Biochemist: The target is a DUF6924 domain-containing protein from Aliiroseovarius, possibly just one domain of it: MEDTTPFVRTDFSDSSKWKALLEEVSTENEMGFRAFVEPISDSRFDSADPVDVAHEYADAVVVFVVDVHTIQTGEVLCLNGEAPTEQIRAKAKDLWVVENNLSIGNLLFDELVEQVGEDGVLQSLEL

The starting design is a 75-residue minibinder: SLLPGFGELSPAVQEKVLELLENLEAAIREYEELEAEAESMDGEDREMAEKELRVIAQIIGKTKPIILFQKALSQ

Co-folded model of the target and the binder:
């Protein structure tokens, strides 16, 4: 089975931005890096509490939620699958950092939290 | 065979990078071996092998970026 992370839509106000975000996180950047995600666009999740969403995917190491904040800022919500109240934001261009490190087991969620700024957003690395 | 700047990394980071490189090399070998074996398979056996090949390819695609990430954190 493919090793993909749930990428769950909870804001249904802008389908063009949803599709653009999904394309951005799934497309290799200049270095050839991308996130490996399973897109989920099911209206039952419209405006859902992200913690409740994460409980639907309890076997995932991390759950990504595309909410109204994401549509406005490009910052995806990332929930610790083992403790979904522990959350960070990551820019779409940096989502591969979260997805690759956690899915391979190179880092734990708490270790990624160390790379988050005071605004709750994962700091971009200069590569 | 080592990435640029490897010698300037701390010993702890060097060890982590070497572990990731060993994992990457192992995944590439597993992929090549299974790909060769799959050429002689058919039916359900081949379908399962192709699914496993896709999983291994994802591991390879994630491990390369992680190596660069480890180097960037230490600099």
């Amino acid at each position: 089975m493919e090793d993909t992370t749930p990428f769950v839509r909870t804001d249904f106000s802008d389908s063009s931005k949803w599709k653009a975000l999904l394309e951005e996180v799934s497309t290799e950047n200049e270095m050839g890096f991308r996130a490996f995600v399973e897109p989920i666009s099911d209206s039952r999740f419209d405006s859902a509490d992200p913690v409740d969403v994460a409980h639907e995917y309890a076997d995932a190491v991390v759950v990504f939620v595309v909410d109204v904040h994401t549509i406005q800022t490009g910052e995806v919500l990332c929930l610790n699958g083992e403790a979904p109240t522990e959350q960070i934001r990551a820019k779409a261009k940096d989502l591969w950092v979260v997805e690759n490190n956690l899915s391979i087991g190179n880092l734990l969620f708490d270790e990624l939290v160390e790379q988050v700024g005071e605004d709750g957003v994962l700091q971009s690395l200069e590569l | 065979s080592l990435l640029p700047g490897f010698g300037e990394l701390s010993p702890a980071v060097q060890e982590k990078v070497l572990e990731l490189l060993e994992n990457l090399e192992a995944a590439i070998r597993e992929y090549e071996e299974l790909e060769a074996e799959a050429e002689s398979m058919d039916g359900e056996d081949r379908e399962m092998a192709e699914k496993e090949l896709r999983v291994i390819a994802q591991i390879i695609g994630k491990t390369k970026p992680i190596i660069l990430f480890q180097k960037a954190l230490s600099q």

Where does it sit?

Structural biologist: Its second helix lies across the target's helical stretch from Trp96 to Ile104, flanked by Phe33, Phe36 and Leu125. Its first helix reaches target Asn106 in a loop. These structures and binding effects, however plausible, are computed rather than measured.

Biochemist: What would you anticipate from K62H/I66Y/A72W in the binder's second helix?

Structural biologist: Lys62 forms salt bridges with target Asp3 and Glu99, Ile66 rests against Asn100, Asn101, Ile104 and Asn106, and Ala72 grazes the target's tail. The prediction is a large decline, with no reliable pose. Lost charge pairing or added bulk could be responsible.

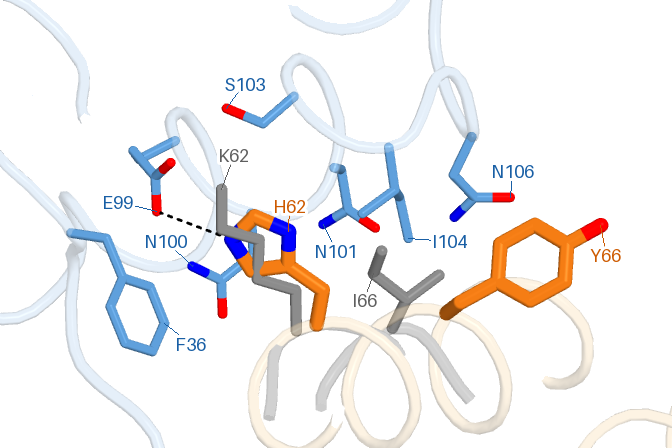
K62H/I66Y near target Glu99, Asn100 and Ile104, with old side chains gray, new ones orange and target residues blue. Throughout, dashed lines are the polar contacts of just the one model drawn; the text counts only contacts that most of the models share.

Biochemist: Where does V55M stand against the running best, still the starting design?

Structural biologist: Val55, in the second helix, contacts target Met1. The candidate is predicted to be level, so valine stays. Methionine only brushes Met1, suggesting that this contact matters little.

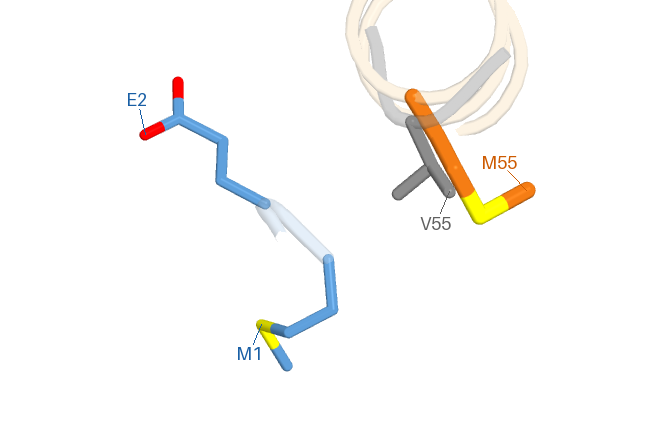
V55M beside target Met1 and Glu2.

Biochemist: Is K16G deleterious, neutral or advantageous?

Structural biologist: Lys16, in the first helix, hydrogen-bonds to the backbone and side chain of target Asn106. The change is predicted to be deleterious. The binder's placement becomes uncertain, plausibly because glycine has no side chain to make those bonds.

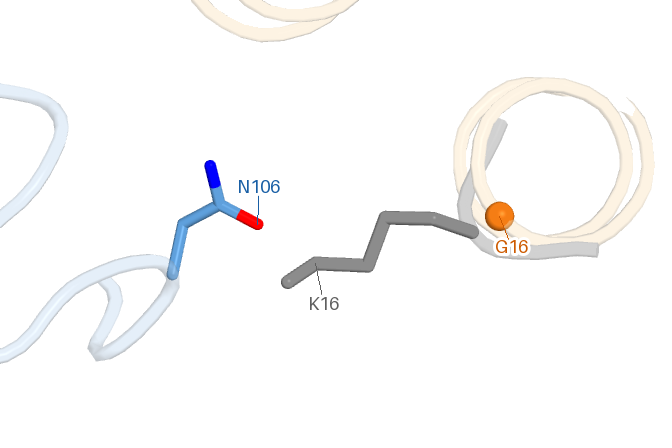
K16G beside target Asn106.

Biochemist: Describe the change in predicted affinity from K16L.

Structural biologist: This replaces the same partner of target Asn106. Predicted affinity falls sharply, and no dependable pose emerges. Leucine suits helices well, so the likely problem is losing lysine's polar tip.

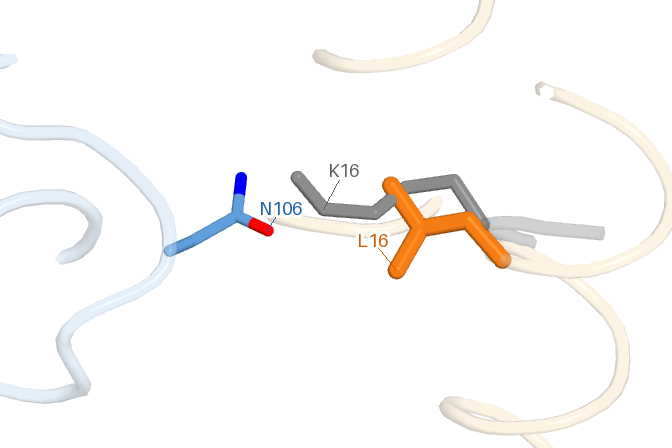
K16L beside target Asn106.

Biochemist: What would you expect from K16D/P65A/F69V/A72M?

Structural biologist: Besides Lys16 and Ala72, this alters Pro65, lying on target Phe33 and Trp96, and Phe69, nestled among Val97, Asn101, Leu107 and Leu125. A decline is predicted. Ala65 keeps proline's partners and Met72 reaches target Leu125 and Leu127, but Asp16 makes no lasting contact and Val69 meets only Trp96 and Val97. Those losses probably outweigh the gain.

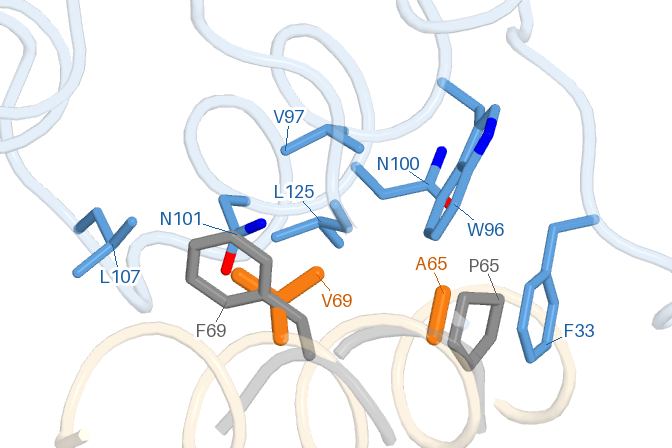
P65A/F69V near target Phe33, Trp96, Val97 and Leu125.

Biochemist: Where does K51R/G61A/P65A stand relative to the running best?

Structural biologist: Along the second helix, Lys51 has no stable partner, Gly61 skims target Phe36 and Asn100, and Pro65 contacts Phe33 and Trp96. The candidate is predicted ahead and becomes the running best. Arg51 stays free, Ala61 grazes both phenylalanines, and Ala65 retains proline's contacts. Binder Leu68 gains target Met31, while Gln58 loses its hydrogen bond to target Asp3 and Leu73 loosens from target Gln115. Alanines may steady the helix better than glycine and proline, but no change is isolated.

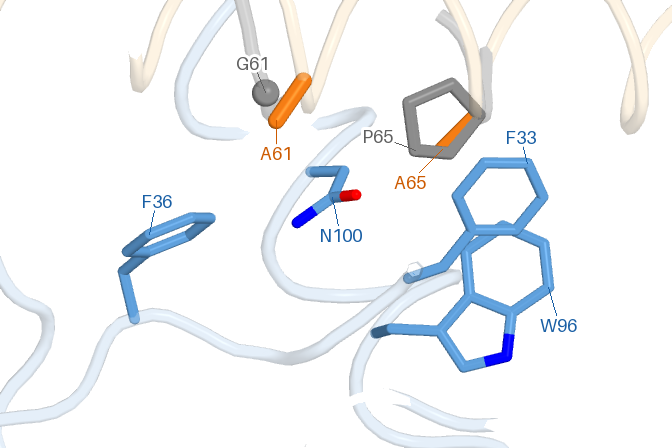
G61A/P65A near target Phe33, Phe36, Trp96 and Asn100.

Biochemist: Does K62A harm binding, help it or neither?

Structural biologist: Lys62 pairs with target Glu99, hydrogen-bonds to Ser103, and lies against Phe36, Asn100 and Ile104. The predicted harm is severe, leaving no convincing pose. Alanine lacks both the charge and the long stem that this site appears to need.

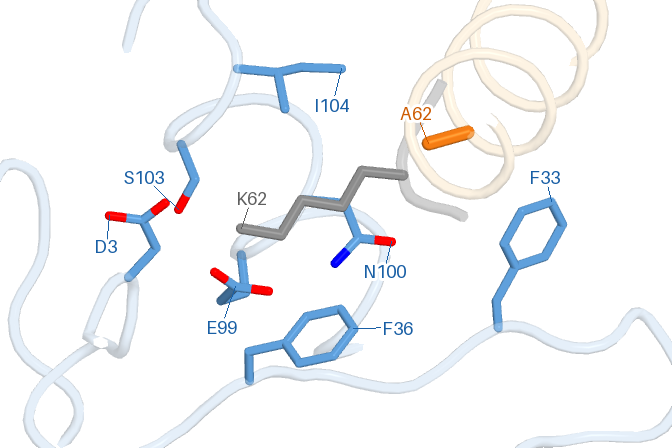
K62A near target Phe36, Glu99, Ser103 and Ile104.

Biochemist: How does predicted affinity respond to K62N/K64S/L73E?

Structural biologist: Lys62 holds that network, while Lys64 and Leu73 just brush target Phe33 and Gln115, respectively. Predicted affinity falls steeply. The binder shifts, with Asn62 hydrogen-bonding to target Asn100 and Asn101, Ser64 free and Glu73 against Gln115. The new bonds apparently cannot replace the Glu99 salt bridge, though the other changes may contribute.

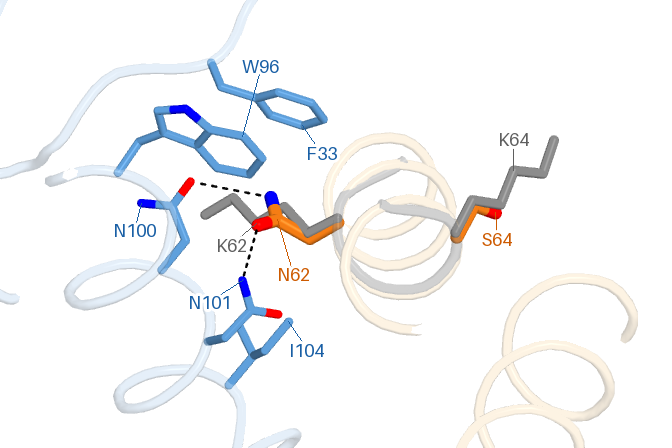
K62N/K64S near target Phe33, Asn100 and Asn101, with the old binder overlaid on the new pose.

Biochemist: What do you anticipate for A61V/K62N/L68K/F69H?

Structural biologist: Alongside Lys62 and the lightly engaged Ala61, this replaces Leu68, on target Met31, Phe33 and Leu127, and Phe69, in the Val97 pocket. A large decline is predicted. The pose shifts again: Val61 meets target Phe33, Asn62 bonds to Asn100 and Asn101, Lys68 disengages, and His69 bonds to Gln115. Losing nonpolar packing probably compounds losing the salt bridge.

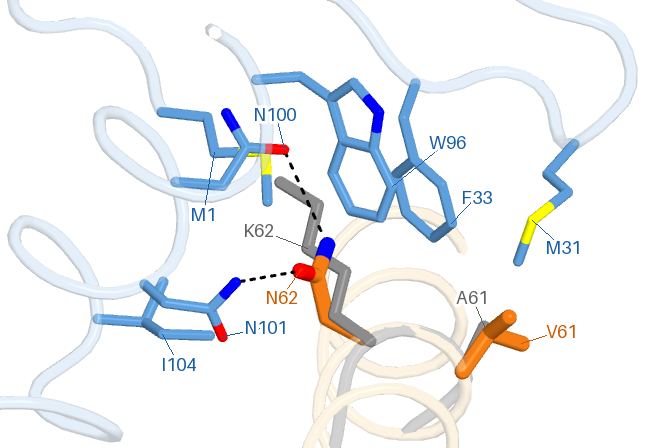
A61V/K62N near target Phe33, Trp96 and Asn100, with the old binder overlaid on the new pose.

Biochemist: Where does Q58F/I66W/F69I stand?

Structural biologist: Gln58 leans on target Phe36, Ile66 on the asparagines around Ile104, and Phe69 on its pocket. This is predicted far behind the running best. With no trustworthy pose, crowding by tryptophan is only a guess.

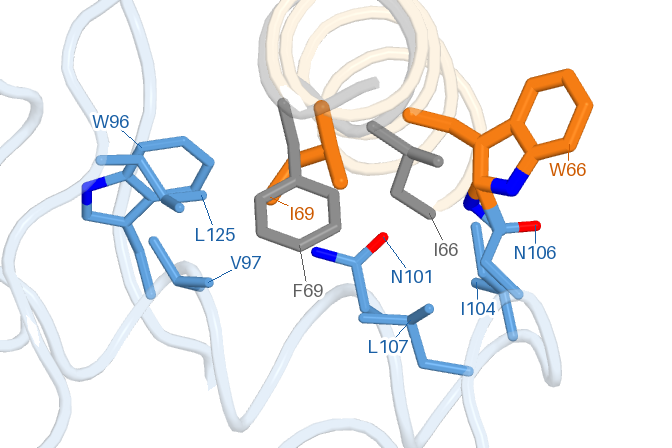
I66W/F69I near target Val97, Ile104, Asn106 and Leu107.

Biochemist: Is I66Y/L68F/F69L/L73F advantageous, neutral or deleterious?

Structural biologist: The old residues span the target's asparagines, Phe33, the Val97 pocket and the edge of Gln115. The combination is predicted to be strongly deleterious. Tyr66 bonds to target Asn106's backbone, Phe68 adds Trp96, and Phe73 covers Gln115 and Leu125. However, Leu69 misses Val97 and Leu107, and binder Lys16 loses a hydrogen bond to Asn106. Extra contacts seemingly cannot offset those losses.

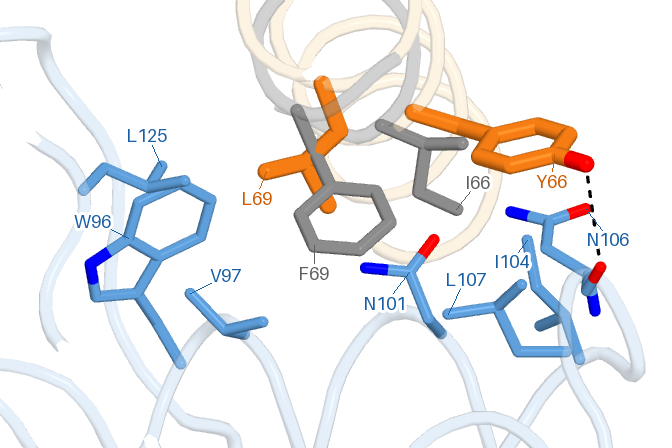
I66Y/F69L near target Trp96, Asn106, Leu107 and Leu125.

Biochemist: Describe the predicted effect of P4E/K62G/A72S/L73A.

Structural biologist: Pro4, in a binder loop, has no regular partner. Lys62 pairs with target Glu99, Ala72 touches Leu125, and Leu73 grazes Gln115. Predicted affinity falls greatly, and the pose is unresolved. Removing Lys62 could be enough, judging from K62A.

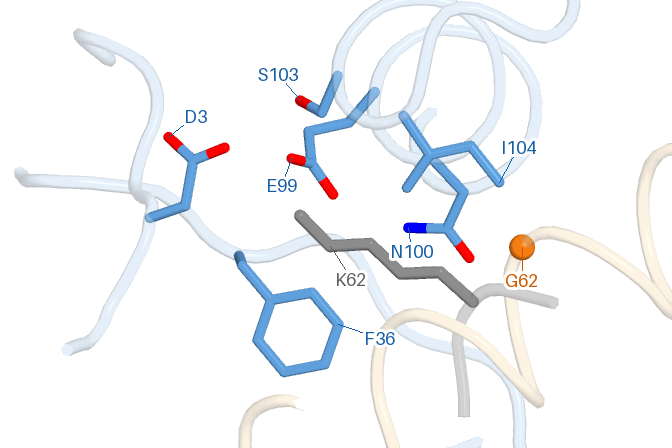
K62G near target Asp3, Phe36, Glu99 and Ser103.

Biochemist: What would you anticipate from I66A?

Structural biologist: Ile66 contacts target Asn100, Asn101, Ile104 and Asn106. An improvement is predicted, making this the running best. Ala66 touches only Asn106, but binder Leu20, Ala61 and Lys62 gain packing against Asn106, Phe36 and Ser103, respectively. A smaller residue may let the helices settle closer, consistent with the poor showing of candidates carrying tyrosine or tryptophan here.

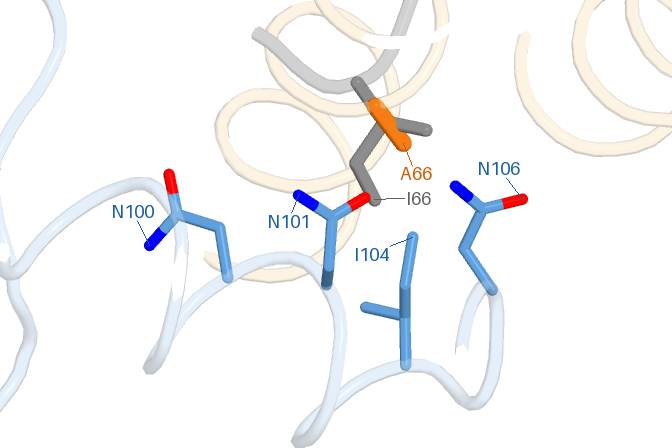
I66A near target Asn100, Asn101, Ile104 and Asn106.

Biochemist: Where does F69Y stand against that design?

Structural biologist: Phe69 sits among target Val97, Asn101, Leu107 and Leu125. The candidate is predicted to be level and is not kept. Tyrosine has the same partners, suggesting that the ring does the work.

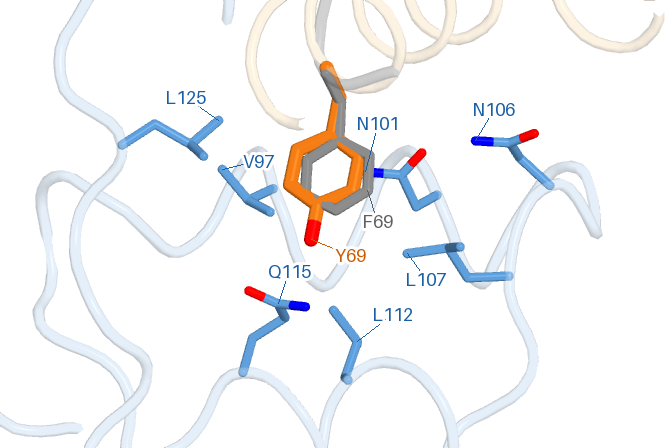
F69Y near target Val97, Asn101, Leu107 and Leu125.

Biochemist: Is V55T/L68M/F69Y/Q70T deleterious, neutral or advantageous?

Structural biologist: Val55 skims target Met1 and Glu2, Leu68 covers Met31, Phe33 and Leu127, Phe69 fills its pocket, and Gln70 hydrogen-bonds to Asn106. The set is predicted to be advantageous and is carried forward. Thr55 brushes target Asp3, Met68 keeps only Phe33, Tyr69 stays in the pocket without Asn101, and Thr70 preserves the Asn106 bond. These contacts do not explain the gain, and no single change can be credited.

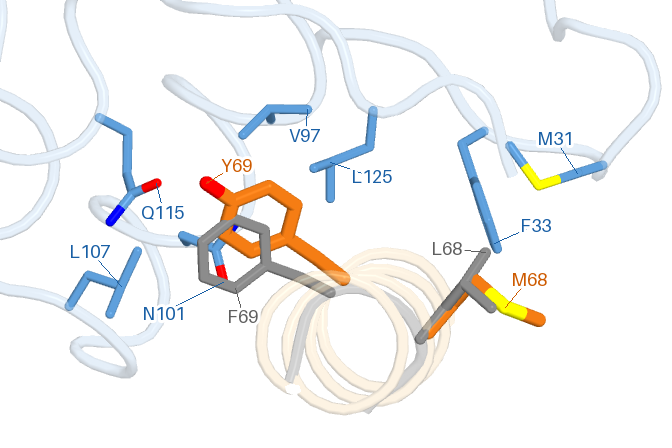
L68M/F69Y near target Met31, Phe33, Val97 and Leu125.

Biochemist: How does predicted affinity change with L20M?

Structural biologist: Leu20, in the first helix, rests on target Asn106. Predicted affinity holds steady, so leucine stays. Methionine makes the same contact, and binder Ala66 picks up target Ile104, apparently to little effect.

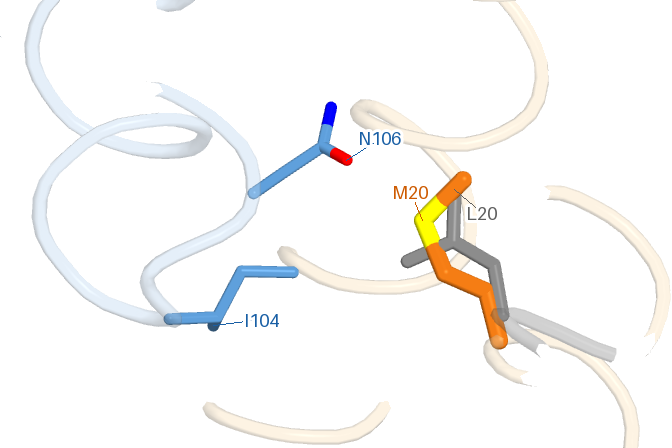
L20M near target Ile104 and Asn106.

Biochemist: Which design is best overall?

Structural biologist: The one carrying K51R/V55T/G61A/P65A/I66A/L68M/F69Y/Q70T, with a confidently modelled interface and far better predicted binding than the start: SLLPGFGELSPAVQEKVLELLENLEAAIREYEELEAEAESMDGEDREMAERELRTIAQIIAKTKAAIMYTKALSQ

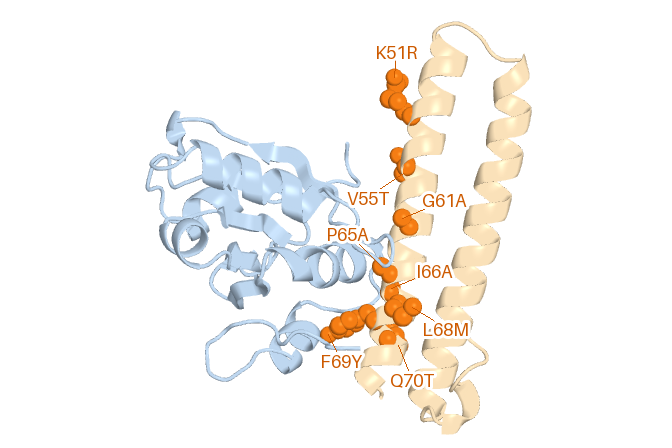
The final complex, with the target pale blue, the binder pale orange and side chains that differ from the start as orange spheres.

Biochemist: What does this target want from a binder?

Structural biologist: The predictions favor two lysines: Lys62, pairing with target Glu99 and bonding to Ser103, and Lys16, bonding to target Asn106. They favor an aromatic ring at binder position 69 against target Val97, Leu107 and Leu125, and a small residue at 66. With support only from combined changes, they also favor alanines at 61 and 65 facing the target's aromatic rings, a nonpolar side chain at 68 on Phe33, and a hydrogen-bonding one at 70 beside Asn106. They argue against replacing either lysine and, less directly, against bulky rings at 66 or smaller side chains at 69.